# Fitting a helical minibinder to the RNA polymerase omega subunit

How can a binder cover greasy helical surface while accommodating the charged and polar groups around it? That is the problem posed by this site on DNA-directed RNA polymerase subunit omega from Pseudomonadota. An 89-residue minibinder approaches it with its second and third helices. All structures and outcomes here are computed, not measured.

Target sequence: MARITVEDCLEHIENRFDLTLAATYRAREIAQGHEPRVDINRDKPTVIALREIAEEKTGLEMLRKVPV

Starting binder: SEEAEELLELFKKYREEFAKALEKLEEEDDDDSDDEEEMIVFMELFLEALKQLKKMFKKSKGTPGTVRIFKRKLLLLHDQFLFFVKDLQ

In silico complex, binder last:
């Protein structure tokens, strides 16, 4: 189950460094109270973020918020 | 190239931190596998991201500007790691 979600994310963001940053920053937003773009299903913010990326609701645009 | 050596030591330090966090996740007695497995896989993603960043730095020329860029990326990755560990609680 969990490995399928990450594998789905890699189809959209192949760079593991980029994926890690995008997912974690989105998880931060969700933890701060921002509205999730997928059903919560009692998942933790990090899981919700991965699901969002796998469903293409969130992606590389999150990296614009990263101070790089 | 003291800055480059310092950066390589920082890579080593953070890899040890990431590996310890992964080991702790794998040692938890909670058999609720779906959420824990996702966290383990995400932690493995942190380790892989660190490995890739180090590999890219080693392929670079190691100029002061390059060292600064990779150090910033490494510190950012570590900051995300700290949030991830806090979220596990």
């Amino acid at each position: 189950m969990a490995r399928i979600t990450v594998e789905d994310c890699l189809e959209h963001i192949e760079n593991r460094f980029d994926l890690t940053l995008a997912a974690t920053y989105r998880a931060r937003e969700i933890a701060q109270g921002h509205e999730p773009r997928v059903d919560i299903n009692r998942d933790k913010p990090t899981v919700i973020a991965l699901r969002e990326i796998a469903e293409e609701k969130t992606g590389l645009e999150m990296l614009r918020k990263v101070p790089v | 190239s003291e800055e480059a050596e310092e950066l390589l030591e920082l890579f080593k330090k953070y890899r040890e931190e990431f590996a310890k966090a992964l080991e702790k996740l794998e040692e938890e007695d909670d058999d609720d596998s779906d959420d824990e497995e996702e966290m383990i896989v995400f932690m493995e993603l942190f380790l892989e991201a660190l490995k890739q960043l180090k590999k890219m730095f080693k392929k670079s020329k190691g100029t002061p500007g390059t060292v600064r860029i990779f150090k910033r990326k490494l510190l950012l990755l570590h900051d995300q790691f700290l949030f991830f560990v806090k979220d596990l609680q």

Each trial alters the baseline, the best design so far. When replacements arrive together, their individual effects remain uncertain.

## 1. L45W and F83E

Binder L45 rests against target R16, L19 and T20, while binder F83 covers target T24, A27, R28 and A31. The pair underperforms in silico. Tryptophan reaches target V6, C9 and L50, but glutamate keeps only R28. Losing the ring's broad coverage may outweigh the added reach.

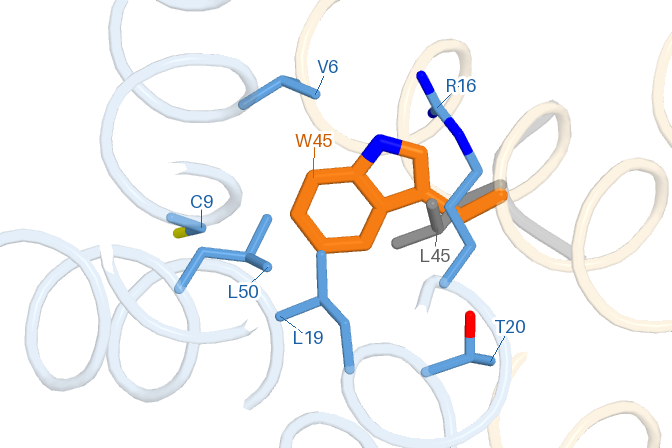
L45W near target V6, L19 and T20, with the old side chain gray, the new one orange and target residues blue. Throughout, dashed lines are the polar contacts of just the one model drawn; a bond that most other predictions lack is treated as absent in the text.

## 2. M39G and L45R

Binder M39 grazes target T46, and binder L45 meets target R16, L19 and T20. By the model, the variant is less likely to bind. No reliable placement emerges. Plausibly, arginine is costly to bury and glycine loosens the second helix.

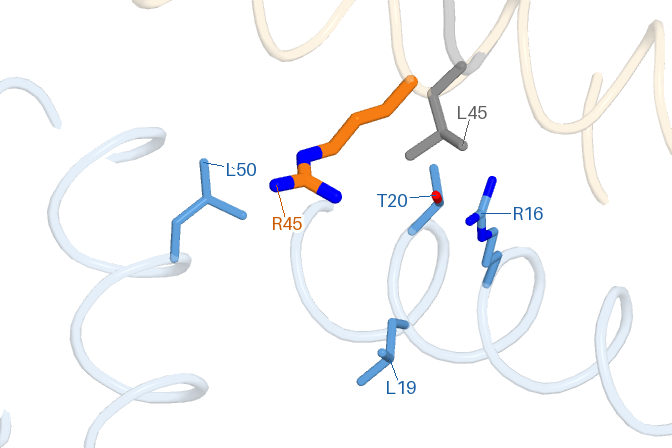
L45R beside target R16, L19, T20 and L50.

## 3. K73E and F83D

In the binder's third helix, K73 touches target F17 and F83 spans target T24 to A31. Predicted binding weakens. The binder's position is uncertain, but a short, charged aspartate seems a poor substitute for an aromatic ring.

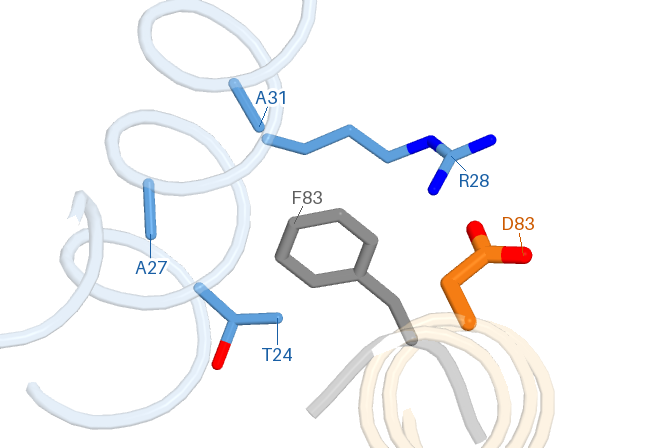
F83D with target T24, A27, R28 and A31.

## 4. F42S and R72F

Binder F42 nestles against target A23, T46 and L50; binder R72 touches target V68. The modelled interface deteriorates. Serine only brushes target T46 and L50, probably leaving hydrophobic space unfilled, and the new phenylalanine finds no lasting partner.

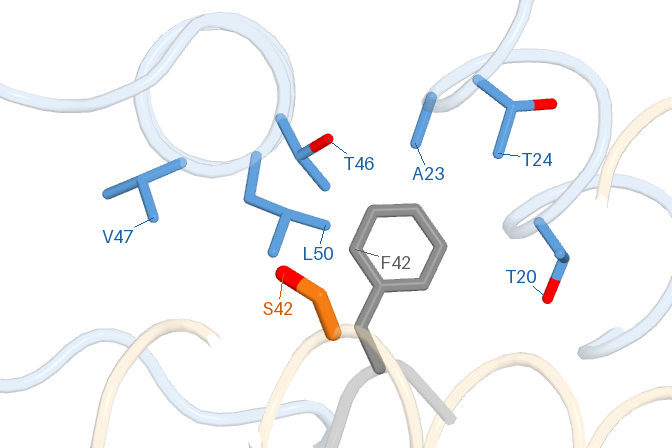
F42S among target A23, T46 and L50.

## 5. E38M and F42M

Binder E38 lies against target A2 and V47, a helical turn from where binder F42 meets target A23, T46 and L50. Predicted binding is about unchanged, so the baseline stays. M38 contacts target I4, V47 and L50, while M42 keeps the ring's partners and adds target T20. Methionine may be an adequate filler here, unless one replacement offsets the other.

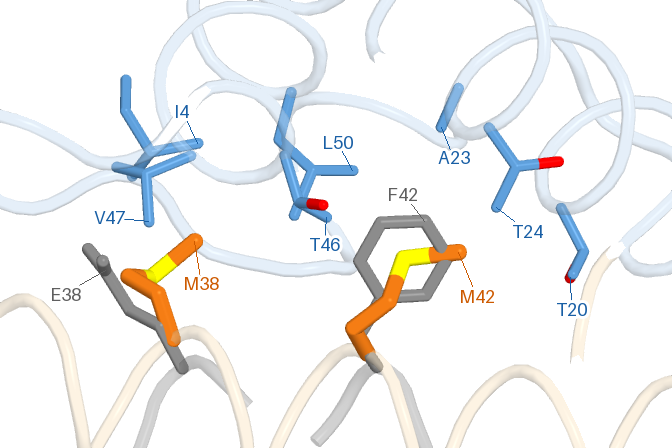
F42M and E38M with target I4, A23, T46, V47 and L50.

## 6. K73L, Q80K and D87H

Binder K73 touches target F17, Q80 meets target L21, T24 and Y25, and D87 skims target P45 and T46. This combination is predicted to bind more weakly. Leucine retains its partner and histidine makes only glancing contact. K80 sits on target T24 near positively charged R28, suggesting repulsion.

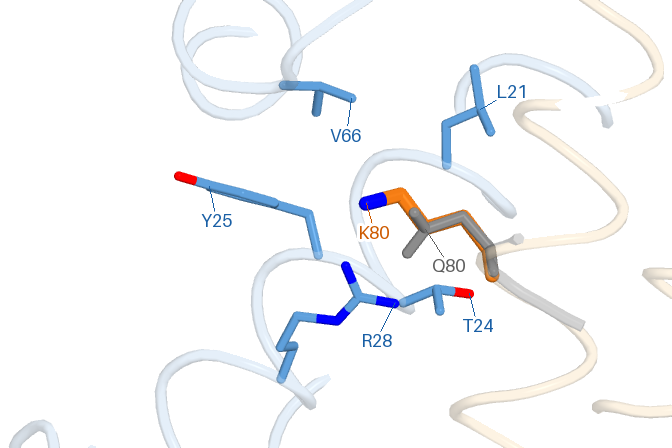
Q80K near target L21, T24, Y25 and R28.

## 7. E38S and K73I

Binder E38 contacts target A2 and V47, and K73 leans on target F17. In silico, the variant underperforms. Serine hydrogen-bonds to target T46 and isoleucine still touches F17, so the contacts offer no clear explanation.

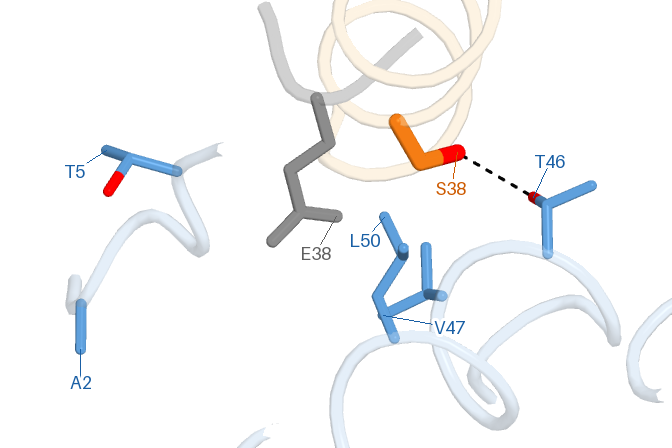
E38S beside target A2, T46 and V47.

## 8. F46Y, E48G and F83Y

Binder F46 rests on target T20, E48 grazes target R16, and F83 covers target T24, A27, R28 and A31. The model finds little difference, and the baseline is kept. Y46 only skims target T20, G48 has no stable partner, and Y83 retains target R28. Keeping the rings may explain the tolerance despite reduced contact.

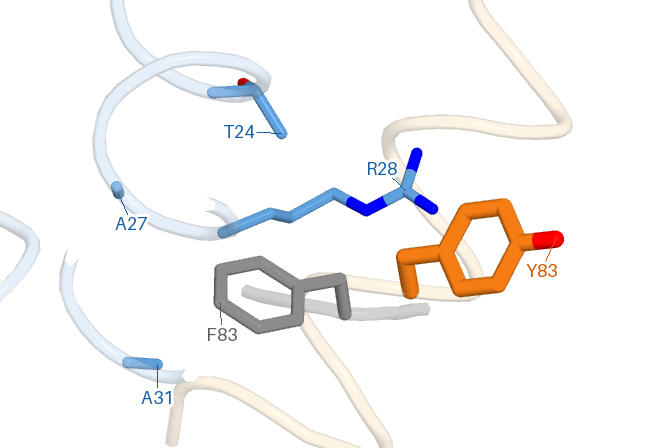
F83Y with target T24, A27, R28 and A31.

## 9. E37Y and A49F

Binder E37 has no consistent partner, while A49 touches target F17. Binding becomes less likely, by the model. Tyrosine reaches target R3 and phenylalanine meets target F17, T20 and L21. However, binder L53 and K73 lose target F17, suggesting that the added bulk displaces its neighbours.

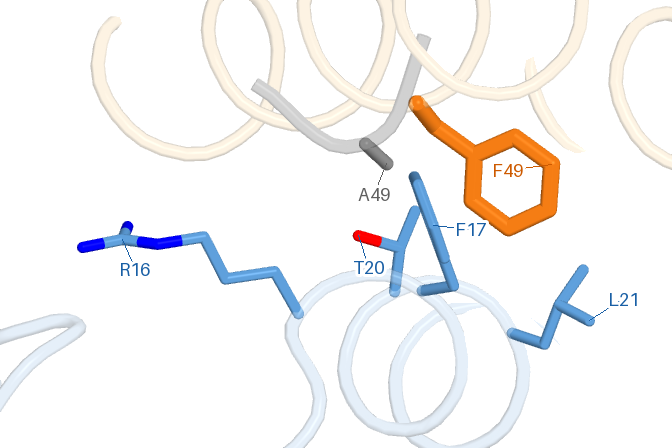
A49F near target F17, T20 and L21.

## 10. E37W, A49I and Q80E

Binder E37 is unengaged, A49 touches target F17, and Q80 meets target L21, T24 and Y25. The trio underperforms in silico. Yet tryptophan lies along target R3 to T5, isoleucine adds target R16 and T20, and glutamate forms a salt bridge with target R28. Crowding or the cost of stripping water from a charge might outweigh these gains.

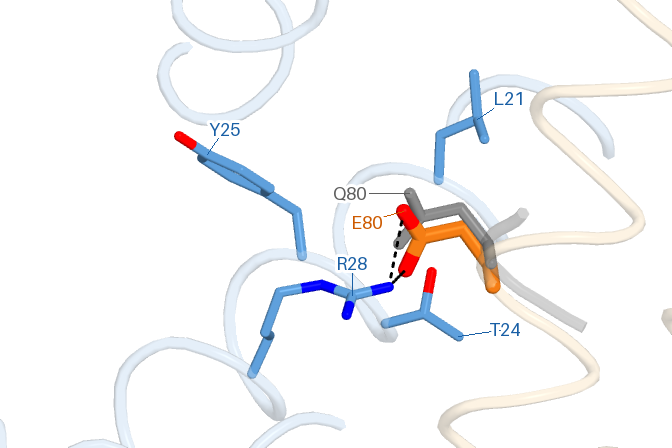
Q80E beside target T24 and R28.

## 11. D35Q and Q80A

Binder D35 sits near the like charge of target D43, and Q80 contacts target L21, T24 and Y25. The modelled interface improves, and both replacements enter the baseline. Q35 rests against target K44, while A80 keeps only target T24. Glutamine probably relieves repulsion, and alanine may fit more easily than a long polar side chain.

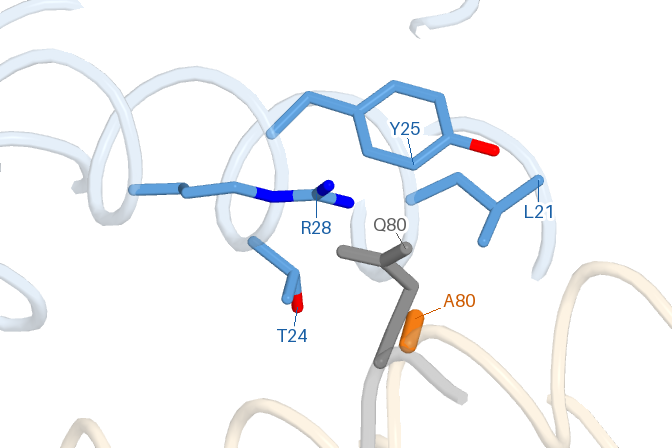
Q80A with target L21, T24, Y25 and R28.

## 12. K55N and L76A

Binder K55 makes no sustained contact, and L76 now only brushes target L21, Y25 and V66. Predicted to bind more tightly, this variant becomes the baseline. Neither new side chain engages firmly. Elsewhere, binder Q52 gains a hydrogen bond to target N15, while E44 loses its salt bridge to target R3. The benefit may be indirect.

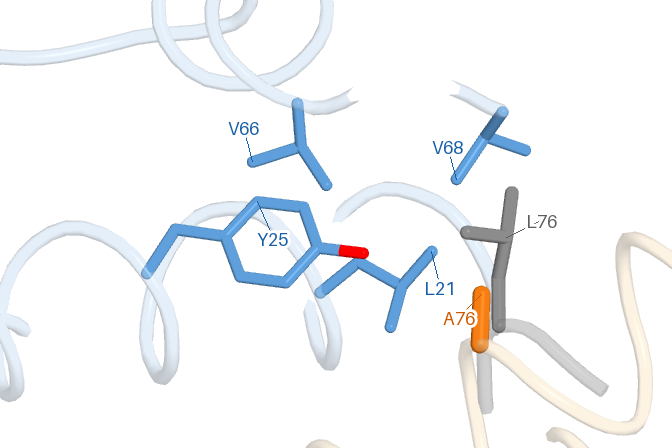
L76A near target L21, Y25, V66 and V68.

## 13. L45P and F46Y

Binder L45 contacts target R16, L19 and T20, sharing the last with binder F46. The modelled interface deteriorates sharply. Proline meets target V6, R16 and L19, and tyrosine keeps T20. Since F46Y was tolerated in trial 8, proline is the likelier cause: it lacks the backbone hydrogen-bond donor that a helix needs.

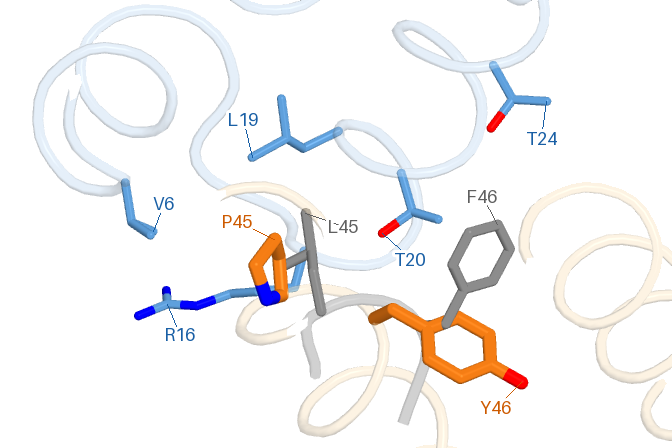
L45P and F46Y with target V6, R16, L19 and T20.

## 14. Q35H and V41I

Binder Q35 now hydrogen-bonds to the target backbone at R42 and K44, and binder V41 touches target V6. Weaker binding is predicted. Isoleucine adds target A2 and R3, but histidine rests on K44 without those hydrogen bonds. Glutamine's flexible amide may suit this loop better.

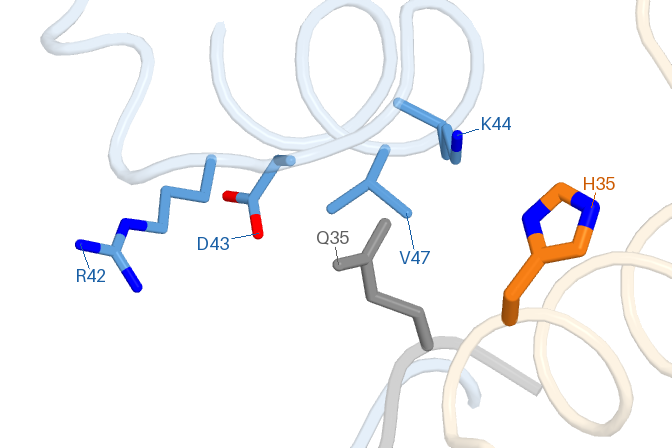
Q35H beside target R42, D43, K44 and V47.

## 15. E38Q, E48G and D87E

In this baseline, binder E38 touches target T5, E48 forms a salt bridge with target R16, and D87 contacts target P45 and hydrogen-bonds to T46. The variant outperforms in silico, and all three replacements carry forward. Q38 meets target R3, I4 and V47 and hydrogen-bonds to the I4 backbone. Because binder G48 and E87 make only faint contact, the amide is a plausible contributor, though its effect is not isolated.

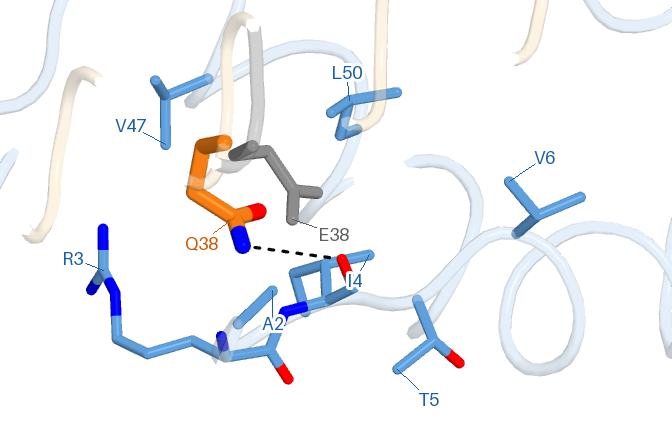
E38Q among target R3, I4, T5 and V47.

## 16. M39H and F42M

Binder M39 now lies against target T46 and V47, and F42 against target A23, T24, T46 and L50. By the model, the pair is far less likely to bind. Histidine merely grazes target K44 and V47, while M42 trades target A23 and T24 for T20. The tolerance of F42M in trial 5 points toward histidine's poorer packing, although the background has changed.

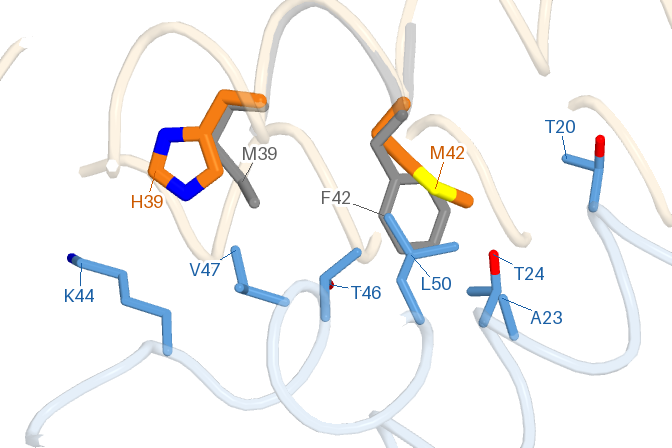
F42M and M39H with target A23, K44, T46, V47 and L50.

## 17. D34Y and L45I

Binder D34 forms a salt bridge with target R3 while lying near target D43; binder L45 contacts target V6, L19 and T20. The variant underperforms in silico. Tyrosine touches target R3 without pairing charges, and isoleucine exchanges target L19 for R16. Either the lost attraction or the altered branching could be responsible.

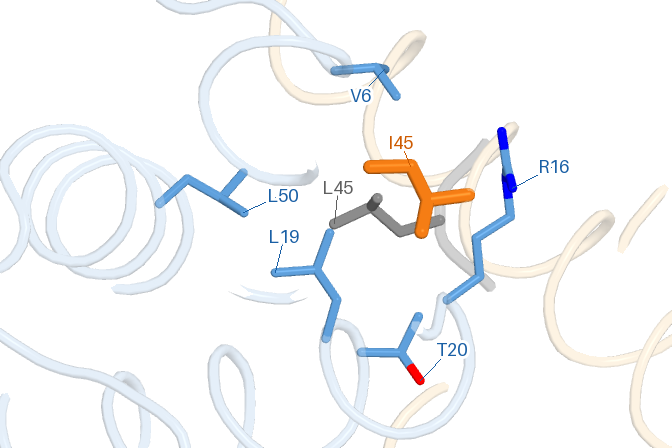
L45I near target V6, R16, L19 and T20.

## What this target wants

The best design comes from trial 15 and carries D35Q, E38Q, E48G, K55N, L76A, Q80A and D87E. It far outperforms the start in silico, with a confidently predicted interface.

Final binder: SEEAEELLELFKKYREEFAKALEKLEEEDDDDSDQEEQMIVFMELFLGALKQLKNMFKKSKGTPGTVRIFKRKLLALHDAFLFFVKELQ

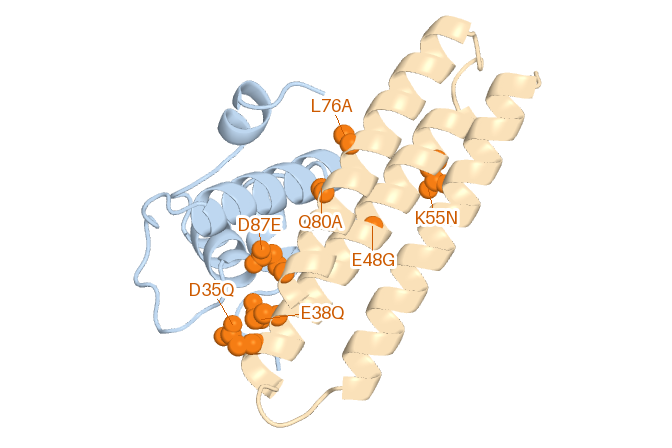
The final complex, with the target pale blue, the binder pale orange and side chains that differ from the start as orange spheres.

The predictions favor a hydrophobic centre: binder M39 and F42 around target T46, leucine at binder position 45 against target V6, L19 and T20, and an aromatic ring at 83 beside target R28. Binder A49, L53, K73 and L77 surround target F17, and small side chains appear to suit binder positions 49, 76 and 80.

Toward the target's loops, they favor neutral amides at binder positions 35 and 38 that can hydrogen-bond to backbone. Salt bridges link binder D34 to target R3 and binder D79 to target R28.

Although no replacement is tested alone, the predictions argue against proline or charge at binder position 45, serine at 42, histidine at 35 or 39, bulk at 49, charge at 80, acids at 83 and giving up lysine at 73. Extra contacts alone do not ensure tighter predicted binding.